The target is a FERM domain-containing protein from Streptomyces, possibly a single domain of it. The site consists mostly of β-strands and adjoining loops, and the binder is a nanobody.

Target: MPSKFVTPDPQEIVNALGVEPETTGETQTTVNLVDVTGEDLTFSYDAVGQSVTVRWCTPSGKVLLNMFREGAILLRVQEGDGETRLVVEFETGDTSGELRVQVFPEVSITETSLFS

Starting binder: EVQLVESGGGLVQAGGSLRLFCAASGFTSDYYLDAWLRQAPGKRREWVADISSDGEIDYADSVKDRFTISRDNAKNTVSLQMNSLKPEDTAIYFCARVTIPIDIGGGYTLEVTKYWGQGTQVTVSS

All structures and binding outcomes here are computed, not measured. Numbering is sequential along each chain and follows no antibody scheme.

At the start, the binder's CDR3 pairs backbone to backbone with the target strand running from Ile109 to Ser113, while CDR2 meets the target loop carrying Ser60 and Lys62. Each round edits the baseline, the best design so far.

## Round 1: positions 33, 58 and 113

The binder's edits are leucine 33 to lysine in CDR1, aspartate 58 to tyrosine in CDR2 and threonine 113 to histidine in CDR3. Leu33 rests against target Lys62 and Leu64, Asp58 touches target Ser60 and salt-bridges Lys62, and Thr113 hydrogen-bonds to target Ser108.

With these edits, binding is expected to decrease relative to the baseline. No reliable complex emerges. A new positive charge and a lost negative one beside target Lys62 may be responsible.

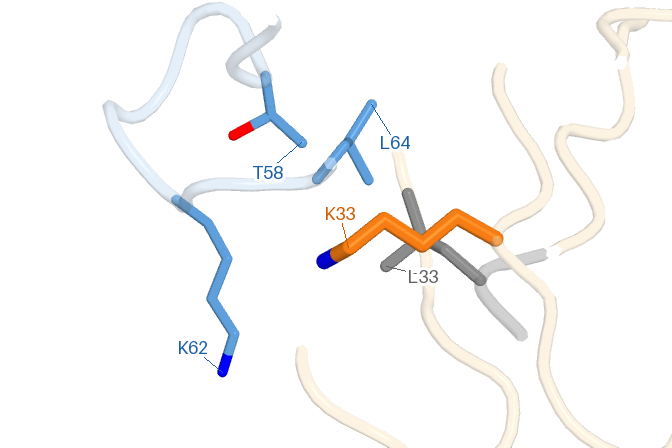
Leucine 33 to lysine near target Thr58, Lys62 and Leu64, with the old side chain gray, the new one orange and the target's residues blue. Here and below, any dashes link polar atoms that lie close in one sampled model; the description keeps to bonds found in a majority of the models.

## Round 2: positions 50, 58 and 112

Aspartate 50 goes to isoleucine, aspartate 58 to glutamate and valine 112 to asparagine. Both CDR2 aspartates contact target Ser60 and pair with Lys62. Val112 in CDR3 lies against target Trp56 and Leu65, with a backbone hydrogen bond to Ile109.

Should these edits be made, predicted recognition deteriorates. The binder's placement is uncertain, but losing a salt bridge and putting an amide on a hydrophobic patch are both plausible costs.

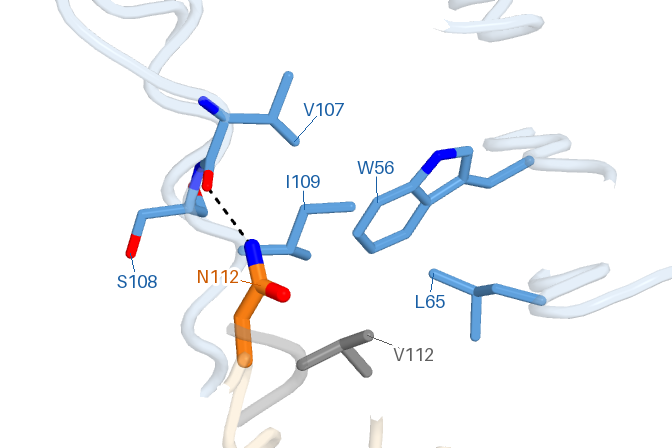
Valine 112 to asparagine among target Trp56, Leu65 and Ile109.

## Round 3: positions 56 and 58

Glutamate 56 to lysine accompanies aspartate 58 to tyrosine. Both original CDR2 acids contact target Lys62.

The pair pushes predicted binding downward, leaving no trustworthy geometry. Presumably target Lys62 is poorly served when its acidic surroundings turn more positive.

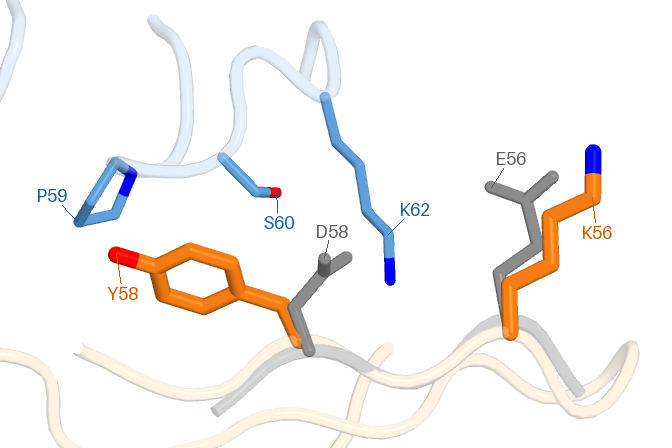
Aspartate 58 to tyrosine and glutamate 56 to lysine near target Pro59, Ser60 and Lys62.

## Round 4: positions 113 and 114

In CDR3, threonine 113 and lysine 114 both go to arginine. Thr113 hydrogen-bonds to target Ser108, while Lys114 salt-bridges target Glu39 and leans on Trp56.

Should the binder carry both, its predicted affinity rises, and this becomes the baseline. Arg113 packs against target Ser108, and Arg114 keeps the Glu39 bridge without the Trp56 contact. The broad guanidinium group may engage that carboxylate better, though neither edit is tested alone.

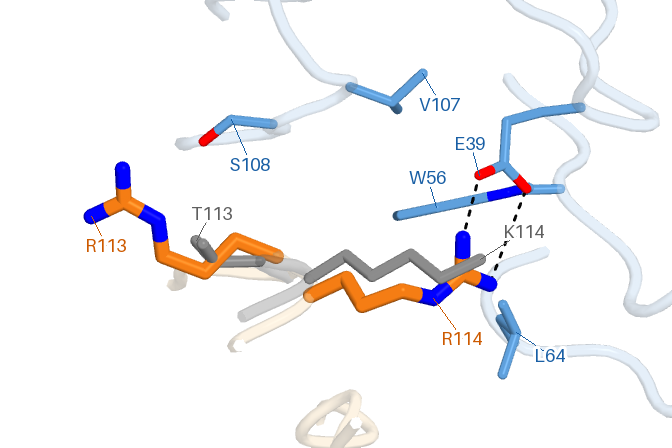
Lysine 114 and threonine 113 to arginine, with target Glu39, Trp56 and Ser108.

## Round 5: positions 34, 56 and 111

The edits are aspartate 34 to threonine, glutamate 56 to aspartate and glutamate 111 to isoleucine. Asp34 in CDR1 has no stable partner, Glu56 touches target Lys62, and CDR3's Glu111 grazes target Ser108 through Thr110.

In the prediction, the set seems binding-neutral, and it is not kept. Asp56 still reaches target Lys62 and Ile111 only skims the strand, so little changes at the interface.

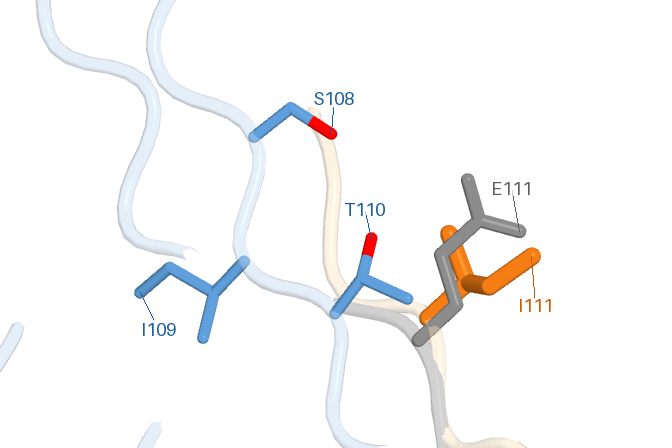
Glutamate 111 to isoleucine beside target Ser108, Ile109 and Thr110.

## Round 6: position 106

Glycine 106 to histidine alters a CDR3 residue that just brushes target Phe115.

Once histidine is in place, binding is expected to stay level, so the baseline stands. The new ring lies against target Phe115, apparently to little net benefit.

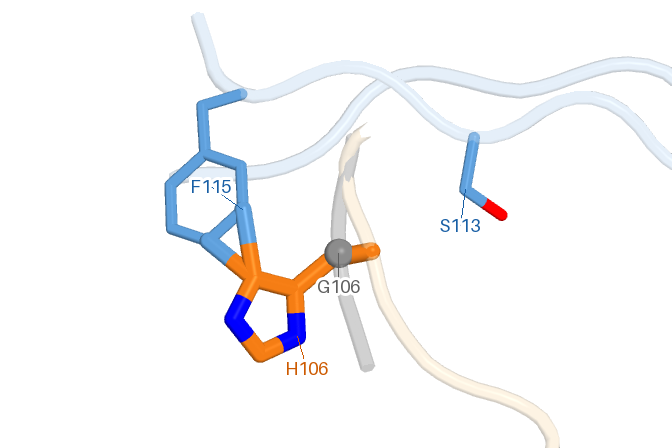
Glycine 106 to histidine near target Ser113 and Phe115.

## Round 7: positions 33, 50 and 109

Leucine 33 goes to glutamate, aspartate 50 to serine and threonine 109 to glutamate. Leu33 contacts target Thr58, Lys62 and Leu64, and Asp50 bonds to target Ser60 and Lys62. Thr109 in CDR3 lightly touches target Thr110 through Thr112.

With all three made, predicted recognition deteriorates sharply, and no dependable complex forms. Lost packing, the missing Asp50 salt bridge and an added acid near target Glu111 could each contribute.

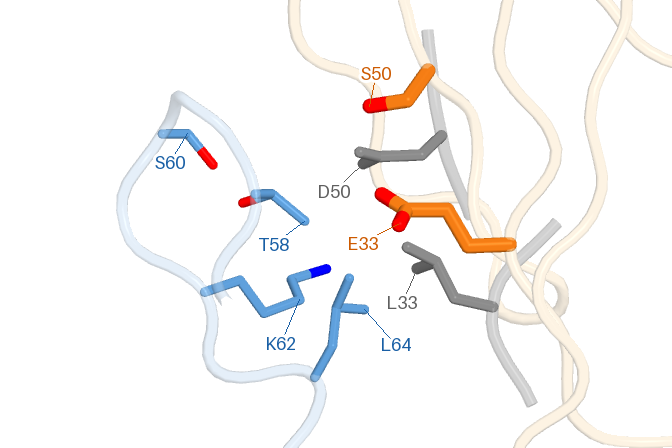
Leucine 33 to glutamate and aspartate 50 to serine, with target Thr58, Ser60, Lys62 and Leu64.

## Round 8: positions 56, 108 and 111

Glutamate 56 to aspartate returns, with tyrosine 108 to phenylalanine and glutamate 111 to valine. Glu56 touches target Lys62, CDR3's Tyr108 shares a backbone hydrogen bond with target Ser113, and binder Glu111 grazes the strand.

Together they push predicted binding upward and join the baseline. Phe108 keeps the backbone bond and adds packing against target Ser113, while the other two retain similar contacts. Valine's preference for β-structure may help, although the similarly branched isoleucine brings no gain in round 5's combination. The credit stays with the set.

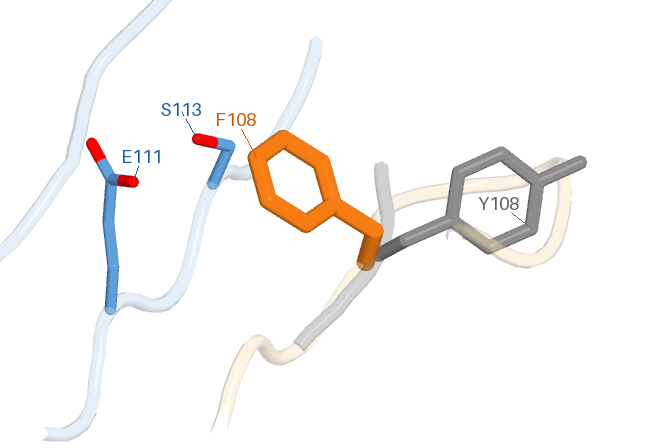
Tyrosine 108 to phenylalanine beside target Glu111 and Ser113.

## Round 9: positions 57 and 58

In CDR2, isoleucine 57 to aspartate comes with aspartate 58 to tyrosine. Ile57 scarcely reaches target Lys62, whereas Asp58 salt-bridges it and touches Ser60.

Should the binder carry these, its computed affinity falls steeply. The docking is unresolved, but an acid at 57 apparently cannot rescue the tyrosine variant.

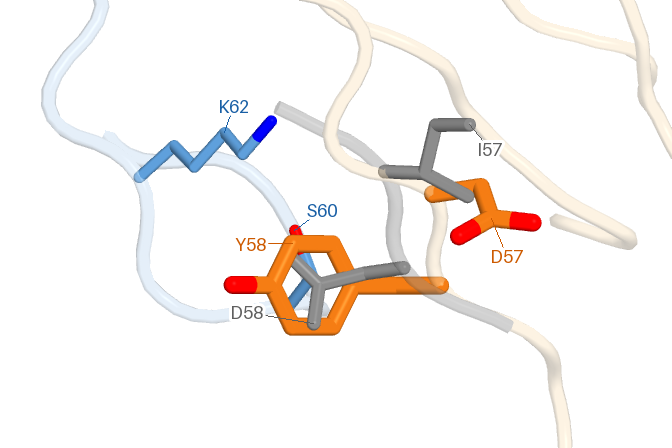
Isoleucine 57 to aspartate and aspartate 58 to tyrosine near target Ser60 and Lys62.

## Round 10: positions 57 and 58 again

Now isoleucine 57 goes to methionine and aspartate 58 to tyrosine, starting from the same contacts with target Ser60 and Lys62.

This seems to hurt predicted binding badly, again without a credible complex. Every variant with Tyr58 fares worse, which suggests that bulk or lost charge is costly there, although that edit never appears alone.

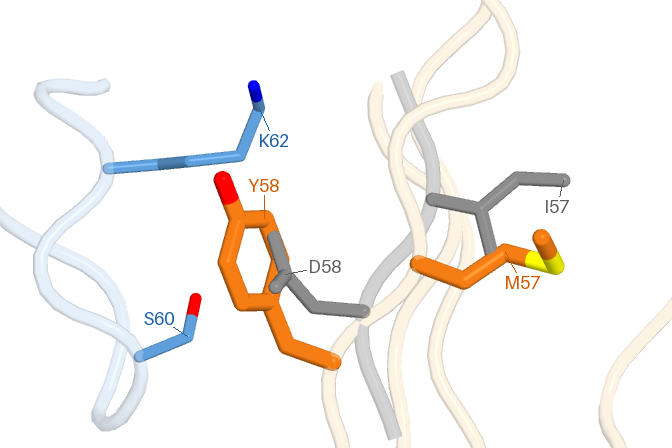
Isoleucine 57 to methionine and aspartate 58 to tyrosine near target Ser60 and Lys62.

## Round 11: position 108

Phenylalanine 108 to arginine replaces a residue that both packs against target Ser113 and hydrogen-bonds to its backbone.

With arginine there, binding is expected to stay level, and Phe108 is retained. The packing goes but the hydrogen bond survives, suggesting that the main chain matters most here.

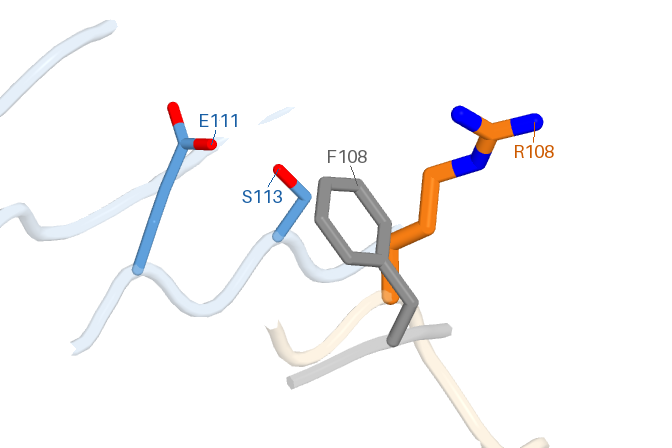
Phenylalanine 108 to arginine beside target Glu111 and Ser113.

## Round 12: position 98

Valine 98 to arginine changes a residue near the start of CDR3 that sits against target Leu64.

Should this edit be made, predicted recognition deteriorates severely. No convincing arrangement is found. A long, charged side chain probably cannot fit where the compact valine meets a hydrophobic surface.

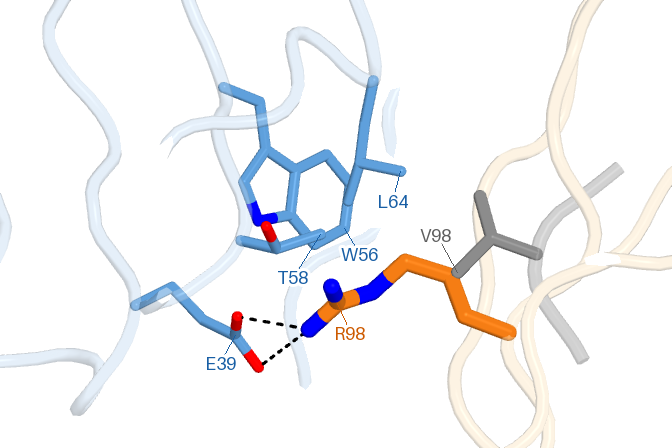
Valine 98 to arginine among target Glu39, Trp56, Thr58 and Leu64.

## Round 13: position 101

Proline 101 to asparagine alters a CDR3 residue with no lasting target contact.

The edit pushes predicted binding strongly upward and enters the baseline. Asn101 has no stable partner either. Elsewhere, binder Arg44 gains a salt bridge to target Asp35, Val98 reaches target Trp56 and Thr109 meets target Thr112, while Val112 loses target Leu65. Removing proline's backbone constraint may let the loop settle better.

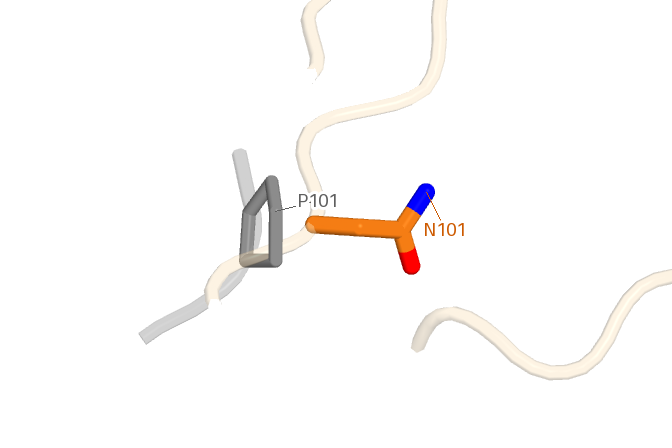
Proline 101 to asparagine, with no target residue close enough to draw.

## Round 14: position 58

Aspartate 58 to glutamate lengthens an acid that touches target Ser60 and pairs with Lys62.

With glutamate, modelled affinity holds steady, and Asp58 stays. Glu58 keeps the Ser60 contact but loses the salt bridge, so that bridge seems dispensable, at least while a negative charge remains nearby.

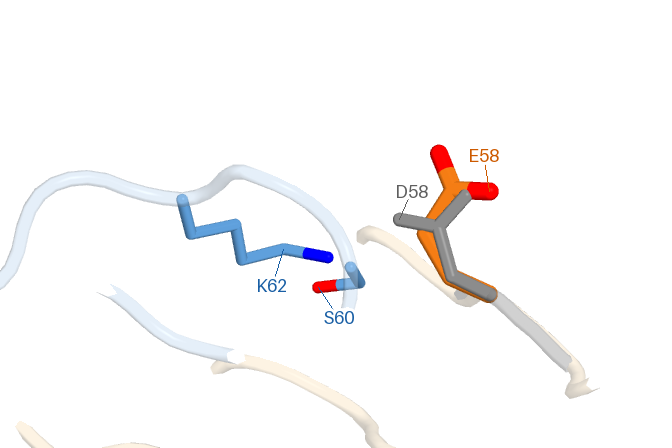
Aspartate 58 to glutamate beside target Ser60 and Lys62.

## Round 15: positions 98 and 108

Valine 98 goes to threonine and phenylalanine 108 to tyrosine. Val98 contacts target Trp56 and Leu64, and Phe108 bonds to the backbone of target Ser113.

The pair seems to hurt predicted binding greatly. Thr98 keeps target Leu64 but loses Trp56, while Tyr108 retains its bond and packs against Ser113. Binder Arg44 loses target Asp35, and Arg114 loses its packing and backbone bond with target Val107. Polarity at 98 is the likelier cause, since 108 tolerates even arginine, but the edits are not separated.

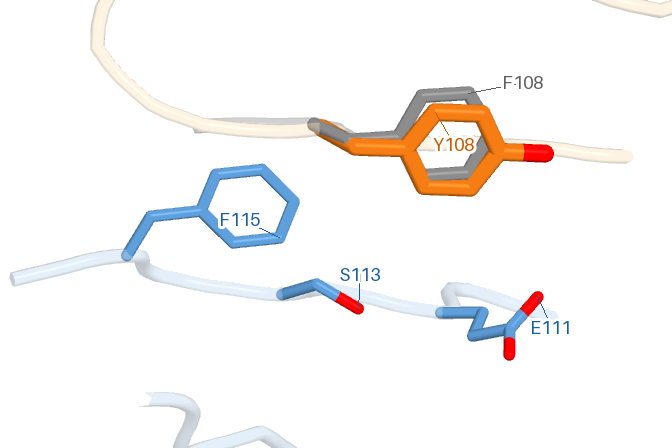
Phenylalanine 108 to tyrosine near target Glu111, Ser113 and Phe115.

## The final design and what the target wants

The best design is that of round 13, predicted to bind far better than the start. It carries Asp56, Asn101, Phe108, Val111, Arg113 and Arg114.

Final binder: EVQLVESGGGLVQAGGSLRLFCAASGFTSDYYLDAWLRQAPGKRREWVADISSDGDIDYADSVKDRFTISRDNAKNTVSLQMNSLKPEDTAIYFCARVTINIDIGGGFTLVVRRYWGQGTQVTVSS

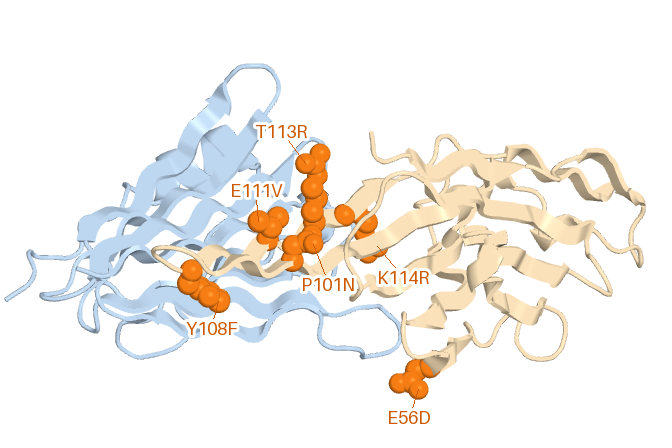
The final complex, with the target pale blue, the binder pale orange and side chains that differ from the start as orange spheres.

The predictions favor a CDR3 that pairs as a strand, with binder positions 108, 110, 112 and 114 bonding to the backbone of target Ser113, Glu111, Ile109 and Val107. They favor compact hydrophobic side chains at 98 and 112 against target Trp56, a basic residue at 114 facing target Glu39, and asparagine over proline at 101. Around target Ser60 and Lys62, they favor leucine at 33 and acids at 50, 56 and 58, with framework Trp47 alongside and Arg44 pairing with target Asp35.

The clearest thing to avoid is arginine at binder position 98. On the evidence of combined edits, the predictions also disfavor polar replacements at 98 or 112, a charge at 33, tyrosine at 58, and stripping away the acids around target Lys62.